# Mutating a minibinder against an ankyrin from Choiromyces venosus

The target is an ankyrin from Choiromyces venosus 120613-1.

Target sequence: MPDNKGRTPLSHAAAKGHEAVVTLLLDRENVNPWSLDNEDRTSLWFAARNEHAGVMKLLIRRDGVNADIPDKKGRTLLSWAAAKGHGRVVNLLLTRGNVNADMTDKKGRTPLSWAAAKGRQVVVRLLLER

Starting binder: DDDDDKKKKKDDDDDDDSDDEEDDLKEMLRAFAALIKYFKNNPKYSEKSFRKLGKLAESLYEYADENPGLFREFYALKRRFLRRRRRRRRKR

This is the structural model for those sequences.
């Protein structure tokens, strides 16, 4: 089912924000929603990158989802979203994603340090109020 | 229709590719400076939020001698925070 980049139909639907398709795939096929592409990214990563909150909620709701899986470069989704200033994604991860907001990468950087260094004021506030 | 995905991927790669030990320290010190400024400009912060600045300061203590002004500002904030806690506990 994965394409030559390791991406599944679920990852493609998640990237496009197609909630009905995501729901159908999760219900009808015994789909692994944690499947990694060739860059160690999940369907959740693609939904978050494109800010599809509805798809993110569908994926986060599933038992056994680990939103703290680092990508090939060692960054968690929360750190990536914090560095990019994606406040809606950060808030959704903090409230529903069961993430460790204080995870350090191999260099000691946290989501808060990334957001602060990049000047992401809304994200800094979100991470401080947690 | 594929170009939007490539542009977004390129942005991610740029952020990650510049990492080395010196760049990491510079970014952490920049984060520390930015958070010090945040707490100076937002004086009604919680103890929970200030503790996160304290944890960052702890991770940078070995560089305090090279950054005396920055740590002086942090210690001033910490002194103010502790005085506020003592007043609240004593008053009511």
């Amino acid at each position: 089912m994965p394409d030559n980049k390791g991406r599944t139909p679920l990852s493609h639907a998640a990237a496009k924000g197609h909630e009905a398709v995501v729901t159908l795939l999760l219900d009808r096929e015994n789909v692994n929603p944690w499947s990694l592409d060739n860059e160690d990214r999940t369907s959740l990563w693609f939904a978050a990158r494109n800010e599809h909150a509805g798809v993110m909620k569908l994926l986060i709701r599933r038992d056994g989802v680990n939103a703290d899986i680092p990508d090939k470069k060692g960054r968690t989704l929360l750190s990536w979203a914090a560095a990019k200033g994606h406040g809606r994604v950060v808030n959704l991860l903090l409230t529903r994603g069961n993430v460790n907001a204080d995870m350090t990468d191999k260099k000691g950087r946290t989501p808060l340090s990334w957001a602060a260094a990049k000047g992401r004021q809304v994200v800094v506030r979100l991470l401080l109020e947690r | 229709d594929d170009d939007d995905d490539k542009k977004k991927k390129k942005d991610d790669d740029d952020d990650d590719d510049s990492d080395d030990e010196e760049d990491d320290l510079k970014e952490m010190l920049r984060a520390f400076a930015a958070l010090i400024k945040y707490f100076k400009n937002n004086p009604k912060y919680s103890e929970k939020s200030f503790r996160k600045l304290g944890k960052l300061a702890e991770s940078l203590y070995e560089y305090a001698d090279e950054n005396p002004g920055l740590f002086r500002e942090f210690y001033a904030l910490k002194r103010r925070f502790l005085r506020r806690r003592r007043r609240r506990r004593r008053k009511r």

All structures and binding effects here come from computational prediction, not laboratory testing.

## Step 1: D15→L and S59→Q

Introducing D15→L and S59→Q is predicted to raise binding. Neither original residue holds a steady contact. L15, in the binder's long opening loop, now nestles against target R75, W80 and W114, whose rings suit a hydrophobic partner. Q59, on helix 2, reaches the backbone of target G108 with a hydrogen bond. Either could contribute, and both enter the working design.

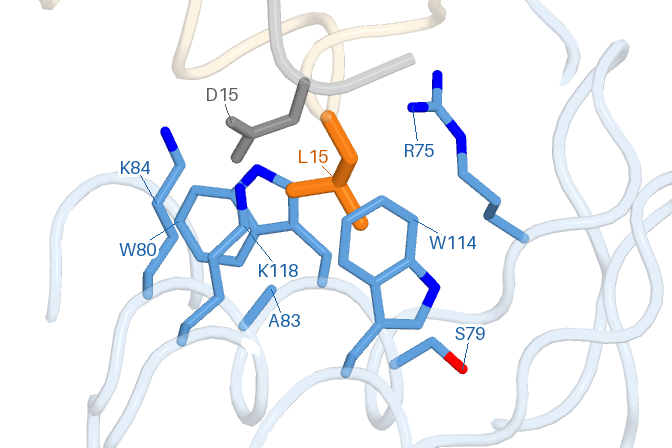
D15→L near target R75, W80 and W114, with the old side chain gray, the new one orange and target residues blue. Throughout, dashed lines are the polar contacts of just the one model drawn; some don't hold up in repeat predictions, and the text doesn't count them.

## Step 2: D16→S and S49→G

The variant with D16→S and S49→G is predicted to preserve affinity. Loop residue D16 only grazes target K118, and serine just brushes it and target W114. On helix 2, glycine gives up most of S49's contact with target L128. Neither side chain seems essential, and the working design stays.

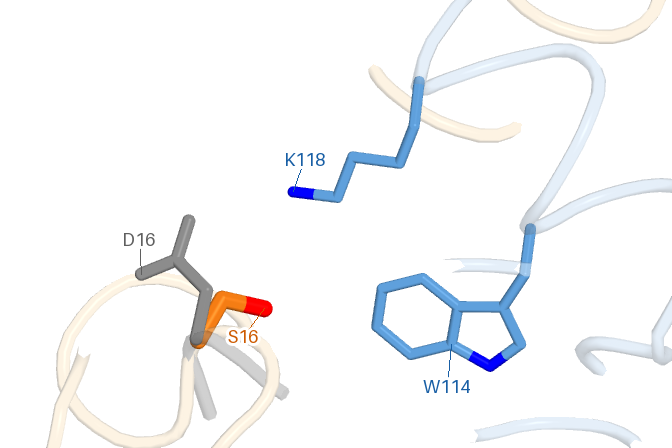
D16→S beside target W114 and K118.

## Step 3: D16→E and M28→E

With D16→E and M28→E, binding is expected to stay level with the working design. The longer E16 forms a salt bridge with target K118, and E28 on helix 1 turns methionine's packing against target R109 into another. However, binder D13 and Q59 lose hydrogen bonds, which may offset the gains. Neither mutation is kept.

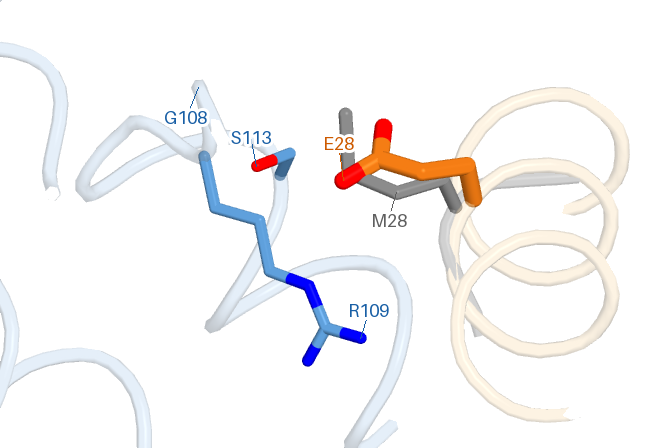
M28→E near target G108, R109 and S113.

## Step 4: L15→D and A64→P

If L15→D and A64→P go ahead, the working design should remain the better binder. Aspartate abandons leucine's contacts with target R75, W80 and W114, and nearby binder D11 and D13 lose contacts too. Position 64, in a loop, has no steady contact either way, so the missing leucine is the likelier cause.

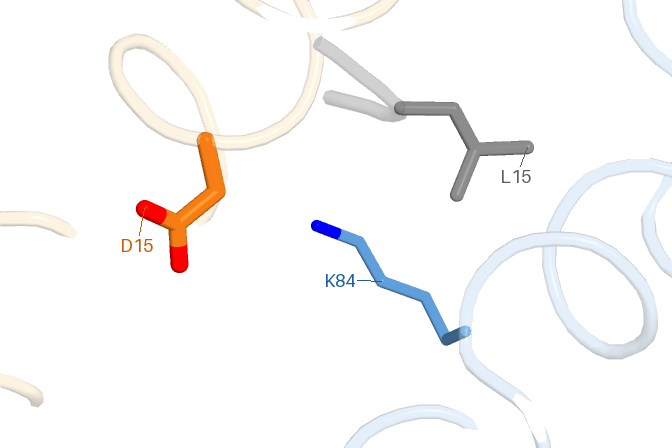
L15→D with target K84, the old binder overlaid on the new pose.

## Step 5: L35→Y and Y38→Q

Modeling suggests that L35→Y and Y38→Q cost a great deal of affinity. On helix 1, L35 normally rests against target L112 and A116, and Y38 against target L128. The variant cannot be placed reliably, so its contacts are unknown. Crowding at 35 and lost hydrophobic surface at 38 are both plausible.

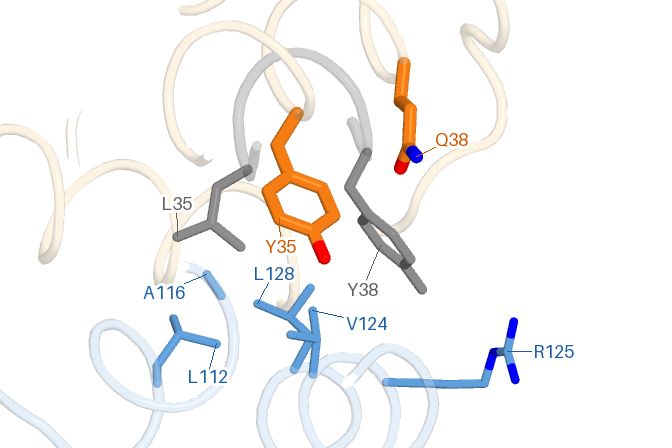
L35→Y and Y38→Q overlaid on the earlier pose, near target L112, A116 and L128.

## Step 6: L15→D and L82→R

Introducing L15→D and L82→R is predicted to lower binding. Position 82, on helix 3, makes no lasting contact before or after. The loop again loses its hold on the target's tryptophans, and the binder shifts. Seeing this with a different partner mutation strengthens the case for L15.

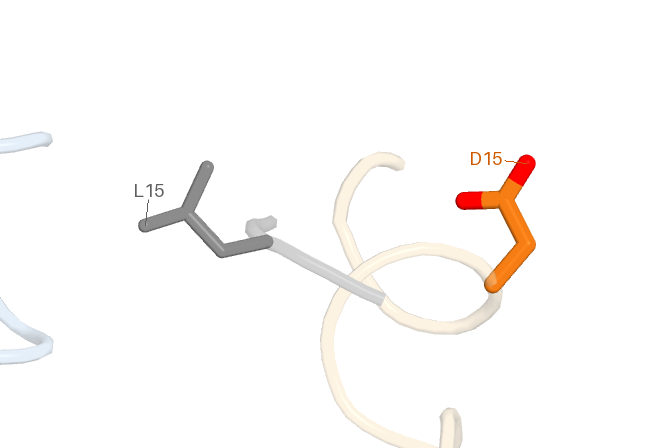
L15→D, with the old binder overlaid on the new pose and no target residue close enough to draw.

## Step 7: A31→M and Y38→F

The variant with A31→M and Y38→F is predicted to be strongly affinity-lowering. A31, on helix 1, fits against target S113, A116 and A117, whereas methionine only skims A116. F38, lacking tyrosine's hydroxyl, lies against target R125 instead of L128. Methionine may be too long for this close approach, though the effects cannot be separated.

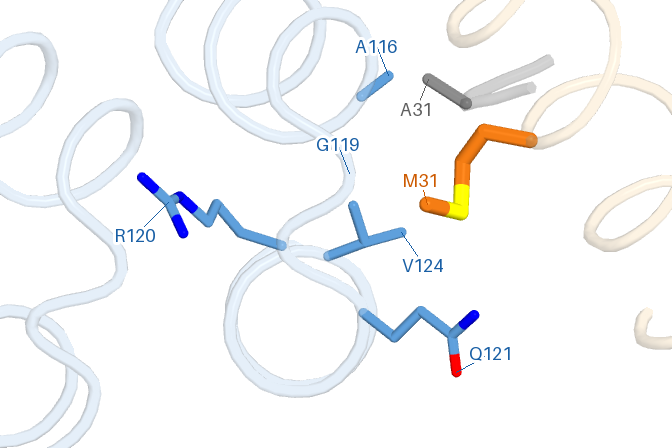
A31→M near target A116, Q121 and V124, the old binder overlaid on the new pose.

## Step 8: D24→N and M28→H

With D24→N and M28→H, both on helix 1, binding is expected to increase. N24 stays against target K107 but gives up aspartate's salt bridges to K107 and R109. H28 keeps methionine's contact with target R109 and adds a hydrogen bond to the K107 backbone. Binder D17 also settles against target W114. These gains may outweigh the lost charge pairs, and both mutations join the working design.

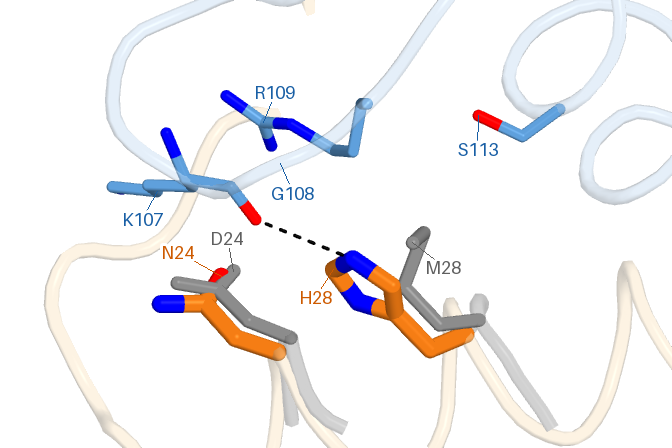
D24→N and M28→H beside target K107, G108 and R109.

## Step 9: D1→S and D12→G

If D1→S and D12→G go ahead, the variant should match the working design's binding. Position 1 has no steady contact. Loop residue 12 hydrogen-bonds to target K84 through its own backbone, which glycine can do too. Neither mutation is carried forward.

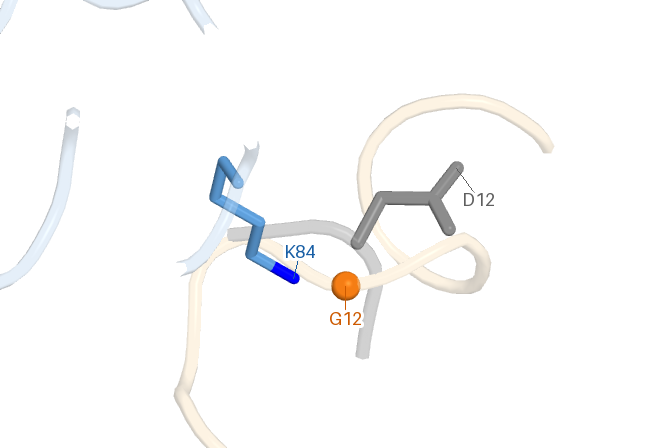
D12→G beside target K84.

## Step 10: E27→M and A31→G

Modeling suggests that the binder loses affinity with E27→M and A31→G. On helix 1, methionine lies against target R109, W114 and A117 but cannot replace E27's salt bridges to R109 and K118. G31 hardly reaches target A116 and A117. Lost charge pairing, the missing methyl group and glycine's poor helix-forming tendency could all contribute.

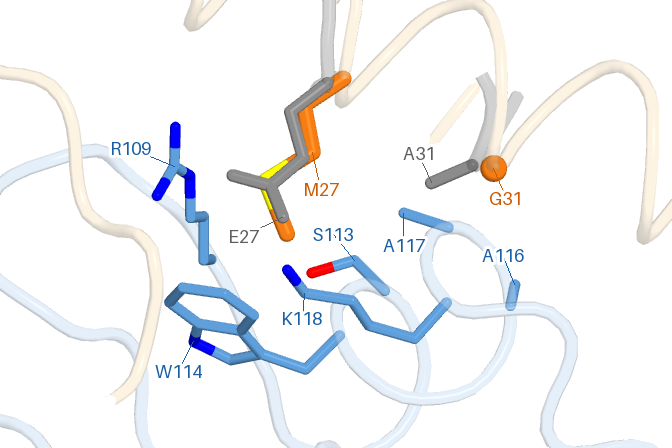
E27→M and A31→G near target R109, A116, A117 and K118.

## Step 11: L15→S and Q59→R

Introducing L15→S and Q59→R is predicted to weaken binding. Serine loses leucine's contacts with target R75, W80, A83, K84 and W114, and binder D13 lets go of target W45 and R49. R59 still touches target G108, but without the hydrogen bond. Like aspartate, serine seems too small and polar to anchor the loop.

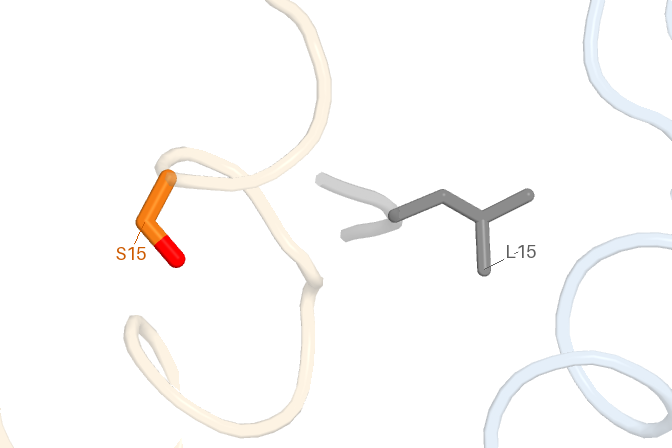
L15→S, with the old binder overlaid on the new pose and no target residue near enough to show.

## Step 12: R30→K and S49→A

The variant with R30→K and S49→A is computed to be affinity-preserving. K30, on helix 1, rests against target A117 as arginine does, and A49 keeps serine's contact with target L128. These conservative swaps fill the same roles, and the working design is unchanged.

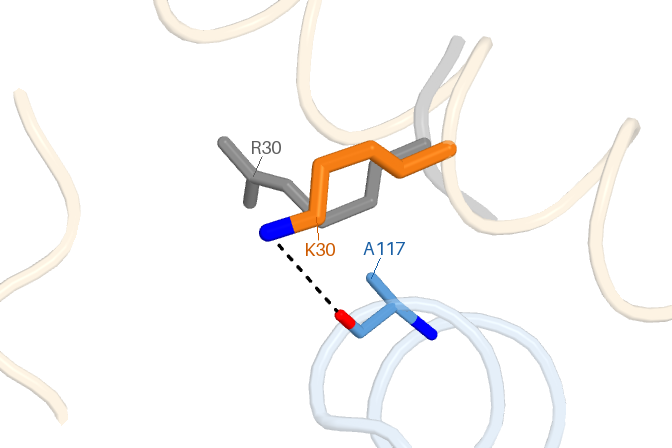
R30→K beside target A117.

## Step 13: D17→Q and N24→W

With D17→Q and N24→W, binding is expected to fall sharply. Loop residue D17 forms salt bridges with target R75, K107 and R109 and touches W114, while neutral glutamine holds none of these. W24 stays against target K107 and hydrogen-bonds to its backbone. Losing the acid from this basic cluster is a likely cause, though tryptophan's bulk may add to it.

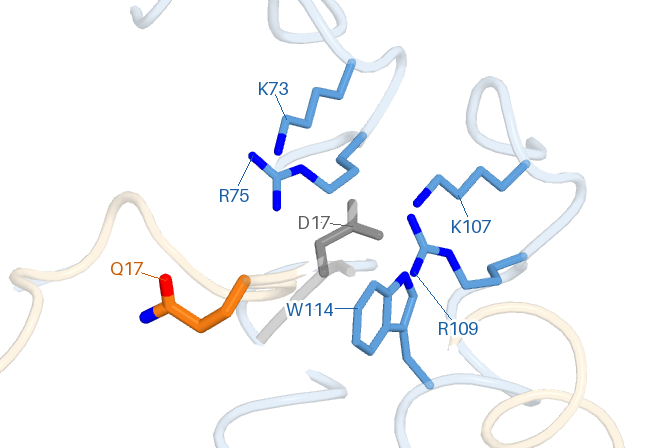
D17→Q among target R75, K107, R109 and W114.

## Step 14: D12→G and D19→Y

If D12→G and D19→Y go ahead, the working design is predicted to bind better than the variant. In the loop, Y19 replaces aspartate's salt bridges to target K73 and K107 with a backbone hydrogen bond to K107. G12 now only grazes target K84. Since D12→G is tolerated in step 9, suspicion falls on the lost charge at 19.

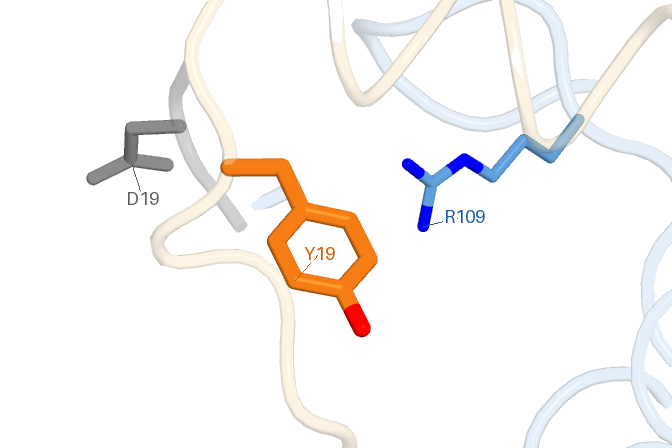
D19→Y with target R109, the old binder overlaid on the new pose.

## Step 15: E27→I and L35→Y

Modeling suggests a large loss of affinity with E27→I and L35→Y. Isoleucine touches target R109, W114 and A117 but forfeits glutamate's salt bridges. Y35 keeps target L112 and loses A116, and binder D17 loses its bridges to target R75 and K107. Larger or greasier side chains apparently cannot replace the original fit.

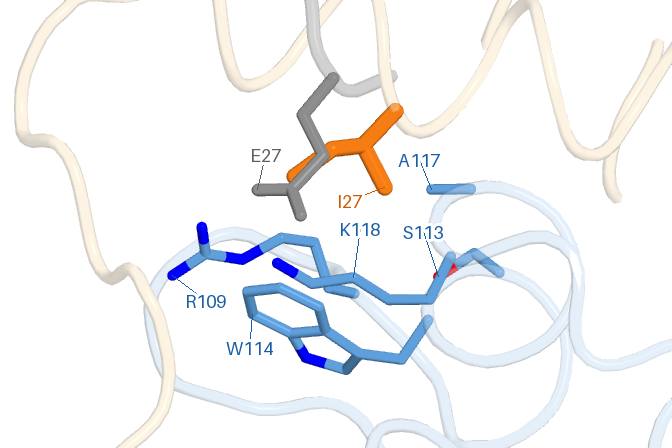
E27→I near target R109, W114, A117 and K118.

## Step 16: H28→Q and A31→W

Introducing H28→Q and A31→W is predicted to lower binding greatly. W31 leaves target S113 and A117, reaching across A116 to G119, Q121 and V124. The binder shifts, and Q28 meets target S113 and A117 instead of K107 and R109. A bulky ring in alanine's place probably pushes helix 1 out of position.

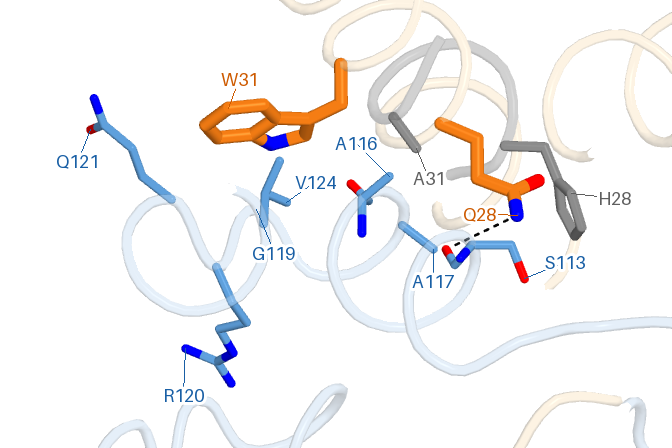
H28→Q and A31→W near target S113, A116, A117 and V124, the old binder overlaid on the new pose.

## Step 17: S18→L and F39→Y

The variant with S18→L and F39→Y is predicted to have much lower affinity. Loop residue 18 moves its backbone hydrogen bond from target K107 to R109 and leans on R75 and W114, while binder D17 loses its bridges to R75 and K107. Y39, on helix 1, keeps phenylalanine's contact with target L128. The new leucine may disrupt the loop, though the added hydroxyl at 39 could also matter.

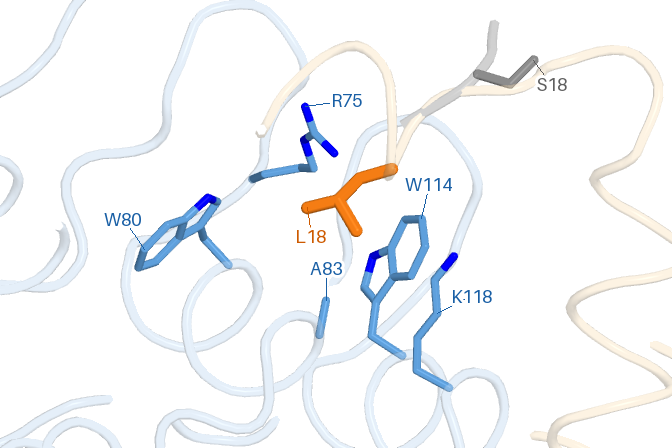
S18→L near target R75, W80 and W114, the old binder overlaid on the new pose.

## Step 18: E27→S and L35→Q

With E27→S and L35→Q, binding is expected to drop far below that of the working design. No trustworthy binding arrangement emerges, so any explanation is tentative. Serine lacks the charge to pair with target R109 and K118, and glutamine brings a polar amide to the hydrophobic target L112 and A116.

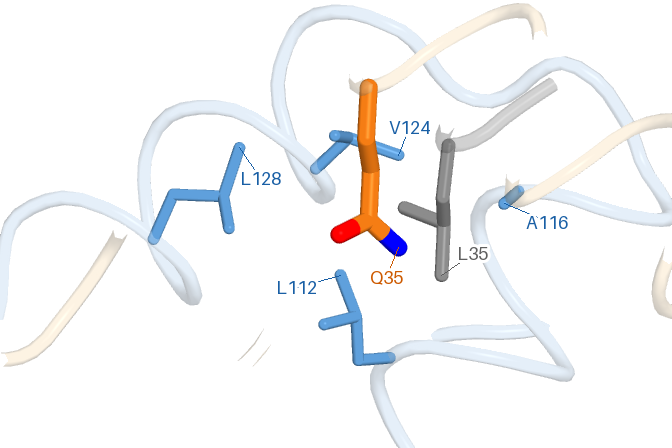
L35→Q near target L112, A116, V124 and L128.

## Step 19: D17→A and K52→R

If D17→A and K52→R go ahead, the working design should remain the stronger binder. On helix 2, R52 preserves lysine's salt bridge to target D102, contact with L112 and hydrogen bond to the L127 backbone. A17 loses all of aspartate's contacts, and binder S18 and D19 loosen from target K107. That points to position 17 again.

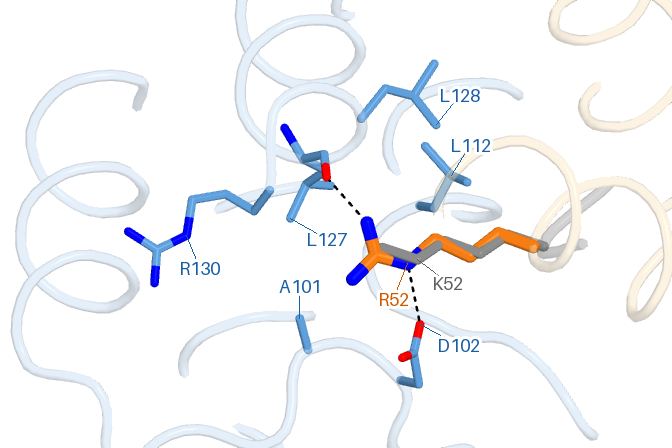
K52→R near target D102, L112, L127 and R130.

## The resulting design

The best design comes from step 8 and carries D15→L, S59→Q, D24→N and M28→H. It is predicted to bind far better than the starting binder, with a confidently modeled interface.

Final binder: DDDDDKKKKKDDDDLDDSDDEEDNLKEHLRAFAALIKYFKNNPKYSEKSFRKLGKLAEQLYEYADENPGLFREFYALKRRFLRRRRRRRRKR

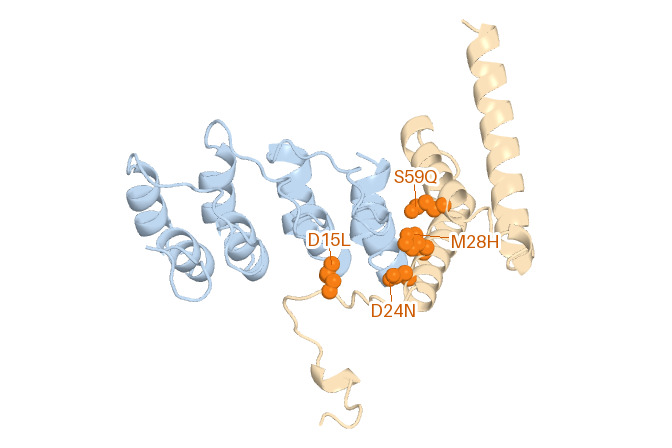
The final complex, with the target pale blue, the binder pale orange and the mutated side chains as orange spheres.

## What this target wants from a binder

In the binder's loop, the predictions favor a hydrophobic anchor at 15 against target W80 and W114, and acids at 17 and 19 facing target K73, R75, K107 and R109. Extra salt bridges from 16 and 28 bring no predicted gain.

On helix 1, they favor N24 with H28 beside target K107, and glutamate at 27 for target R109 and K118. Alanine at 31 and leucine at 35 suit the surface around target A116, while Y38 and F39 cover target L128. On helix 2, the favored design has a basic residue at 52 by target D102 and glutamine at 59 by target G108. Binder positions 12, 16, 30 and 49 tolerate modest changes.

The predictions argue against small polar residues at 15, removing the charge at 17, 19 or 27, leucine at 18, bulk or glycine at 31, and tyrosine or glutamine at 35. Because mutations come in pairs, each of these preferences is an inference.